User: The target is Immunity protein 21 from Micromonosporaceae, possibly one domain of it: MDVMTGFGGKQAWLAVAAAEPSAVIEALSLRDLGTVPWRDGLDLAHLTDDRVAVTPPLPGARGVSWVLAVGRRLMTPGPDVVALSTALRTEVQFFATHRVTELHRWQRAVDGELVRTFGYVGQTGDVTSWFGDPDPAERDAGLPGEFDPEEASVLVAERDVFRVAGAWSIDPTTLSGPAPGPLRLGAAD

The starting minibinder is: MRKYKPYKDDNYPFPDNVAPLVDEEGNYIAVVRKDKFIDLYEVDLYELDKEEKPISDGEILYEKGGLTKEEAIEEAERLLEEVE

Where do they meet?

Reply: All structures and binding effects here are computed, not measured. The binder lies along a target helix carrying R39, D43, H46 and L47. Binder F37 rests against target M75, T76, H98 and L103, while the binder's acidic E42, D44 and E63 face target K10, R72 and R99.

User: What do E47K, P54S and S56A do?

Reply: They are expected to enhance affinity, making this variant the incumbent. Binder S54 keeps proline's contact with target R39 but leaves T5 and L42. Binder A56 trades target H46 for L42 and a backbone hydrogen bond to D43. Binder position 47 has no lasting contact either way. No replacement can be credited alone.

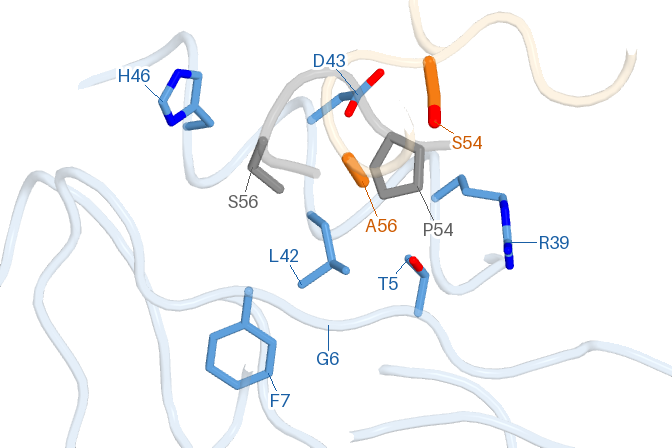
S56A and P54S near target R39, L42, D43 and H46, with old side chains gray, new ones orange and target residues blue. Throughout, dashed lines are the polar contacts of just the one model drawn; a bond that most other predictions lack is treated as absent in the text.

User: What about Y4E, E42K and Y46R?

Reply: These are expected to reduce affinity sharply. No reliable pose emerges, but they remove side chains that bond to target D43, K10 and H46, respectively. A lysine facing target K10 plausibly turns attraction into repulsion.

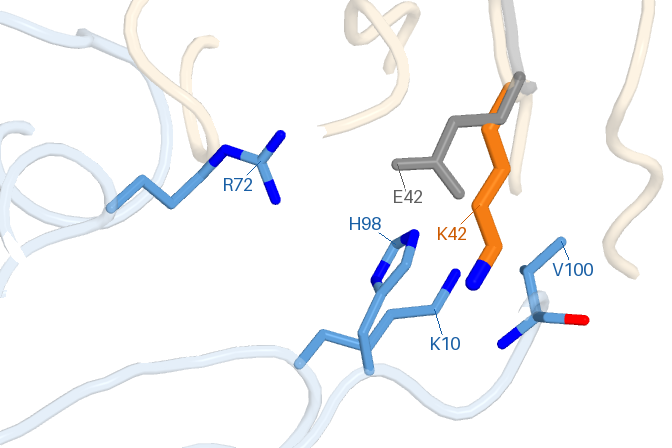
E42K laid onto the incumbent's pose, near target K10, R72 and H98.

User: And P6D, D35F, D44I and D57G?

Reply: This set is expected to reduce affinity greatly, and its placement is uncertain. The three original aspartates engage target H98, K10 and R39, respectively. P6D may also bring a repelling charge beside target D43.

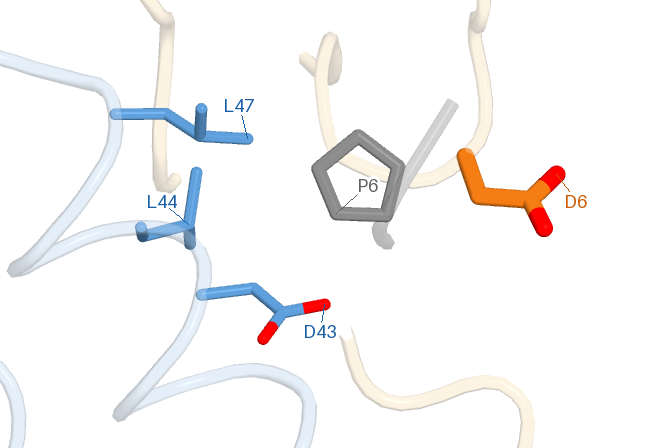
P6D overlaid on the incumbent's pose, beside target D43, L44 and L47.

User: How do Y4V, D44S, I55E and A56L fare?

Reply: A large reduction in affinity is expected, with no dependable structure. Binder Y4's hydrogen bond to target D43 and binder D44's salt bridge to target K10 presumably disappear. I55E also puts charge where isoleucine covers target H46 and L47.

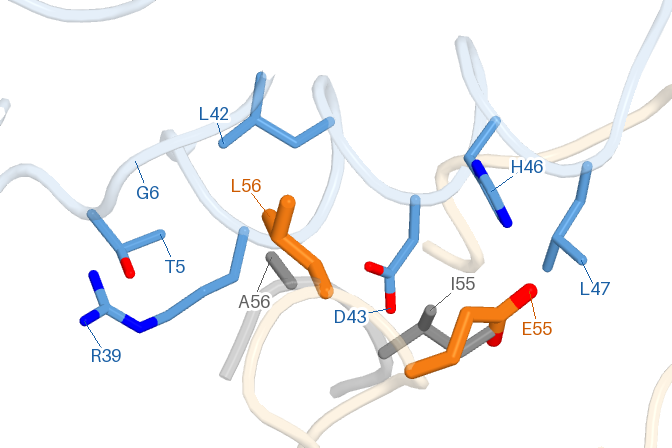
A56L and I55E on the incumbent's pose, near target L42, D43, H46 and L47.

User: What follows from F14I, A56S, D57A and E63S?

Reply: They are expected to reduce affinity. Binder S56 adds a hydrogen bond to target G6's backbone, but binder I14 only grazes target L47. D57A removes a salt bridge to target R39, and E63S those to K10 and R99. The losses seem to outweigh the gains.

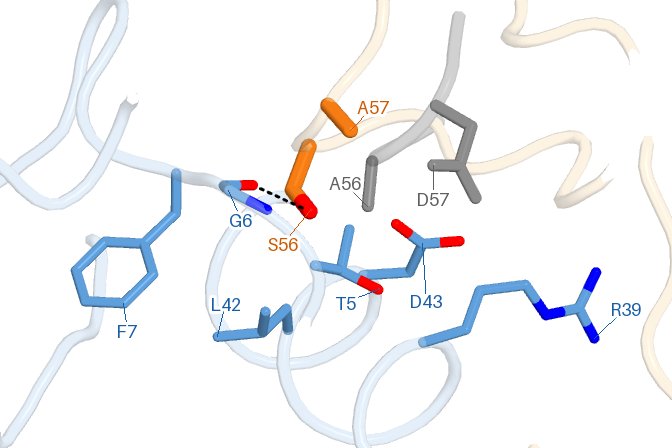
A56S and D57A near target T5, G6, R39 and L42.

User: Suppose the replacements are Y7V, Y12F, N17I and P20A.

Reply: That variant is expected to reduce affinity substantially. Binder V7 gives up most of tyrosine's contact with target V36, D40 and L44. Binder F12 and I17 find hydrophobic partners but forfeit hydrogen bonds to target D50 and D49, apparently a poor exchange. Binder A20 loses a faint contact with target L47.

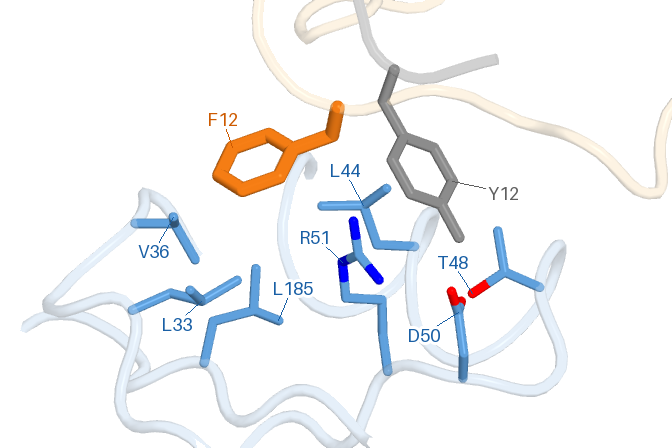
Y12F among target L33, V36, L44 and D50.

User: What of Y7F, F14Y, I55V and D57L?

Reply: Reduced affinity is expected. Binder V55 preserves isoleucine's contacts, but binder F7 leaves target V36, and binder Y14 moves from target L47 to T48. Leucine at 57 cannot make aspartate's polar bonds to target T5 and R39. Any of these could contribute.

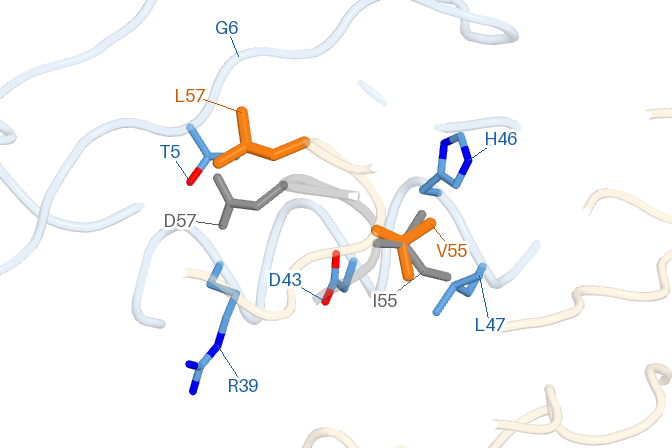
I55V and D57L near target T5, R39, D43 and L47.

User: And P6N, F37V, D44Q and S54Q?

Reply: Together they are expected to reduce affinity severely, leaving no trustworthy pose. Valine probably cannot fill binder F37's patch, and neutral glutamine cannot replace binder D44's salt bridge. The other replacements alter residues touching target D43 and R39.

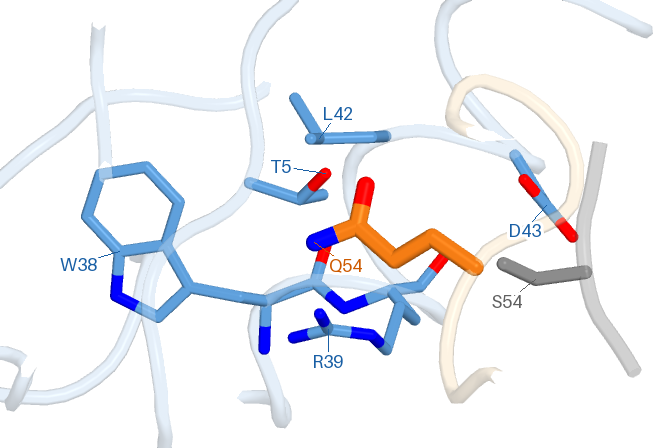
S54Q superimposed on the incumbent's pose, near target W38, R39 and D43.

User: How about E42D, S54P and A56P?

Reply: Affinity is expected to be greatly reduced, and the binding geometry is unresolved. Proline lacks an amide hydrogen, so A56P may break the backbone bond to target D43. The shorter binder D42 may struggle to reach target K10. S54P restores the starting residue.

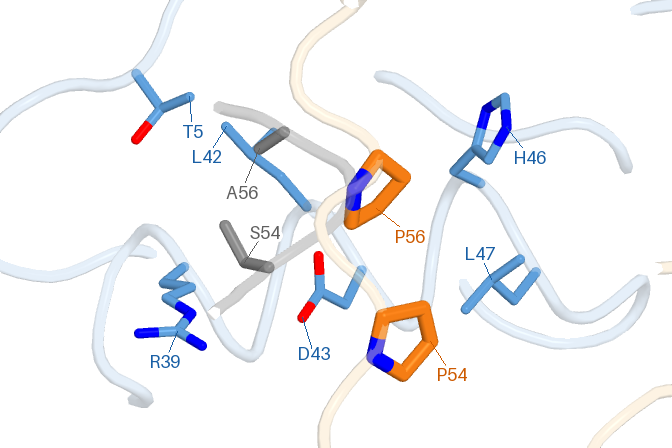
A56P and S54P beside target R39, L42 and D43.

User: What does E63N do alone?

Reply: It is expected to reduce affinity. Binder E63 forms salt bridges with target K10 and R99, whereas the shorter, neutral asparagine holds no stable contact, and the pose shifts. This suggests that the glutamate helps position the binder.

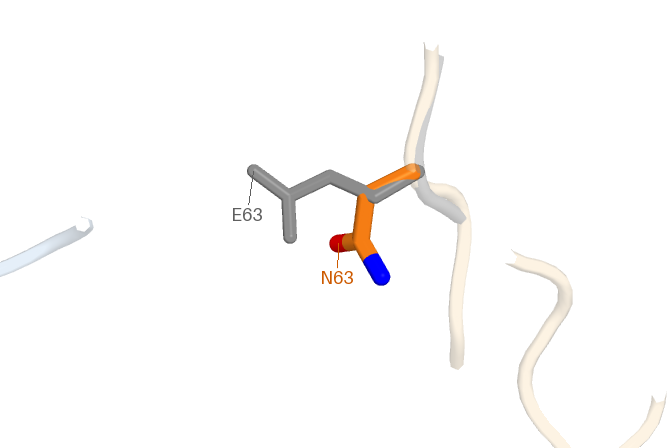
E63N with the old binder laid onto the new pose and no target residue close enough to draw.

User: What happens with D9L, K36P, E52I and D57S?

Reply: This variant is expected to enhance affinity and becomes the incumbent. Binder L9 settles against target D43 and L44, where aspartate has no steady partner. Binder P36, I52 and S57 touch target H98, T5 and G6, respectively, giving up salt bridges to D49 and R39. New packing may repay those losses, though the individual shares are unclear.

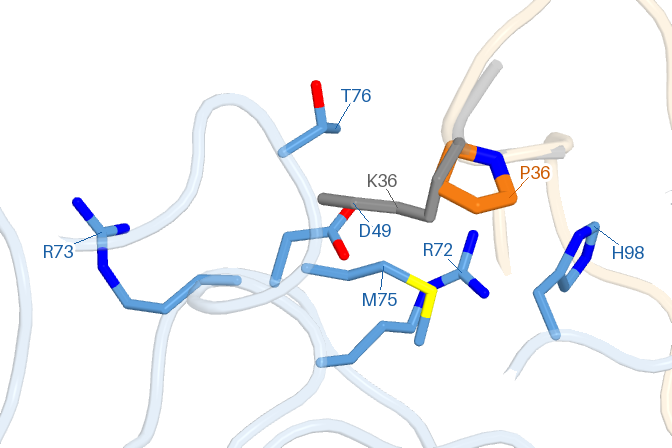
K36P near target D49, R72, M75 and H98.

User: And I29V?

Reply: It is expected to enhance affinity, so it carries forward. Neither side chain consistently touches the target. Elsewhere, binder K8 and D10 gain bonds to target R39 and D40. A small adjustment of the fold is possible, but local contacts don't explain the result.

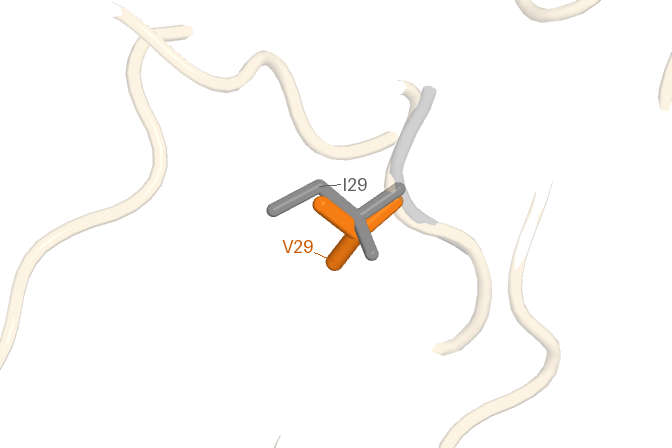
I29V, with no target residue near enough to draw.

User: What does S57D do?

Reply: Restoring aspartate is expected to reduce affinity. It adds a hydrogen bond to target G6's backbone, yet binder K8 and D10 lose their bonds to target R39. Serine apparently suits this incumbent's wider interface better.

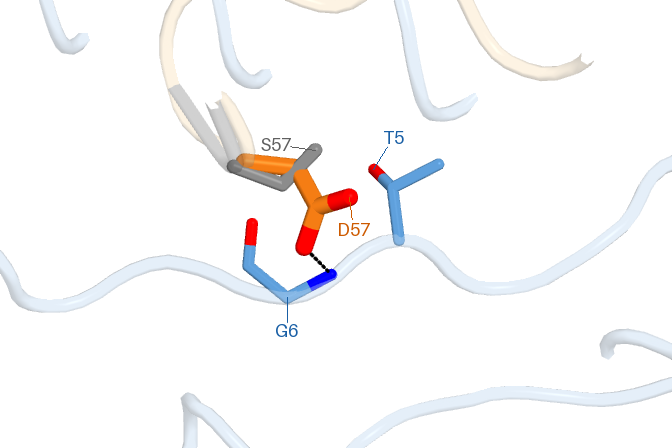
S57D beside target T5 and G6.

User: How does P20N compare?

Reply: A reduction in affinity is expected. Proline's light touch on target L47 disappears, as do backbone bonds from binder K8 and D10 to target R39 and D40. Its rigid ring may help organize the preceding loop.

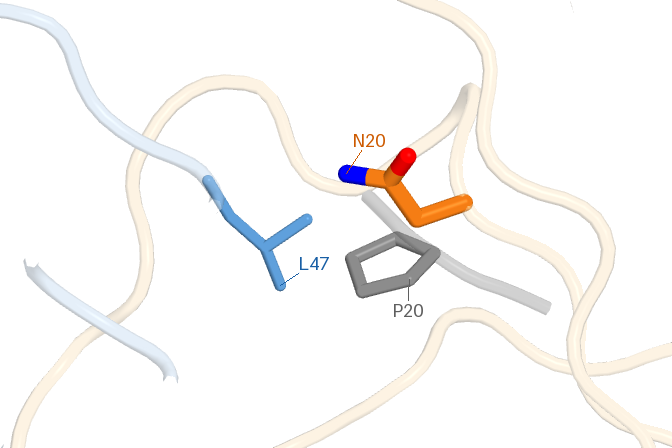
P20N near target L47.

User: What about D10P, A56S and I60L?

Reply: These are expected to reduce affinity. Binder P10 loses aspartate's bonds to target R39 and D40, and binder L60 merely brushes target K10 and R99, against which isoleucine sits snugly. Binder S56's added bond to target G6 apparently cannot compensate.

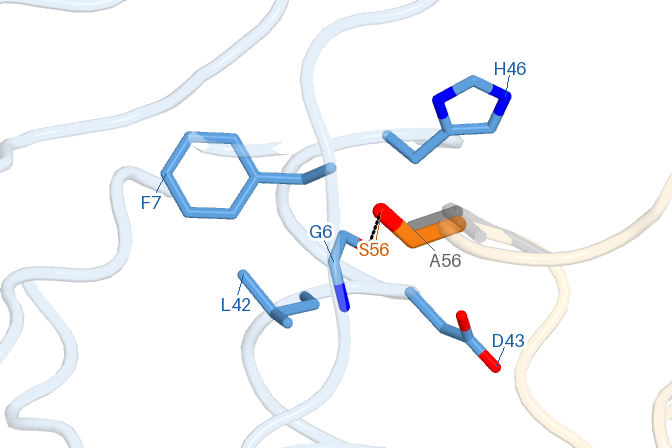
A56S near target G6, L42, D43 and H46.

User: Which design is best overall?

Reply: The incumbent carrying D9L, I29V, K36P, E47K, E52I, P54S, S56A and D57S. Together these are expected to enhance affinity greatly over the start, with a confidently modelled interface.

Its sequence is: MRKYKPYKLDNYPFPDNVAPLVDEEGNYVAVVRKDPFIDLYEVDLYKLDKEIKSIASGEILYEKGGLTKEEAIEEAERLLEEVE

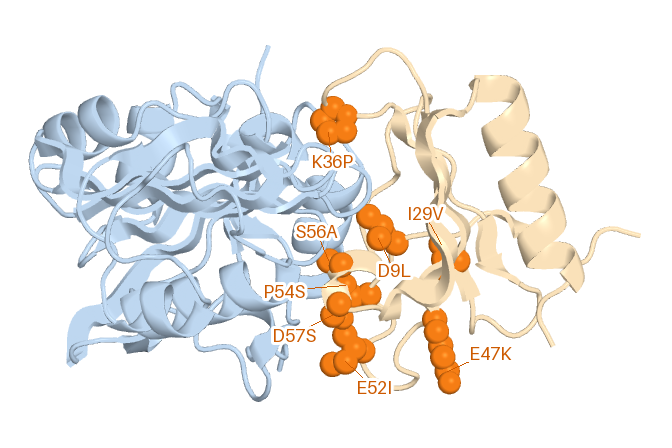
The final complex, with the target pale blue, the binder pale orange and side chains differing from the start as orange spheres.

User: What does this target want from a binder?

Reply: The predictions favor hydrophobic cover for target L44 and L47, supplied by binder L9, Y12, F14, V31 and I55, and a large aromatic at binder 37. They favor acids at binder 42, 44 and 63 facing target K10, R72 and R99, although only E63 is tested alone.

Polar bonds complete the modelled interface: binder Y7, D10, N11 and the backbone at 55 and 56 engage target R39, D40 and D43, while binder R33 and Y46 hold target H46. Single replacements also support binder P20, V29 and S57, so residues with little target contact can matter.

The predictions argue against neutralizing binder E63 or returning aspartate to 57. Less certainly, since these come in combinations, they discourage removing the acids at binder 42 and 44, shrinking Y7 or F37, and placing proline at 10 or 56.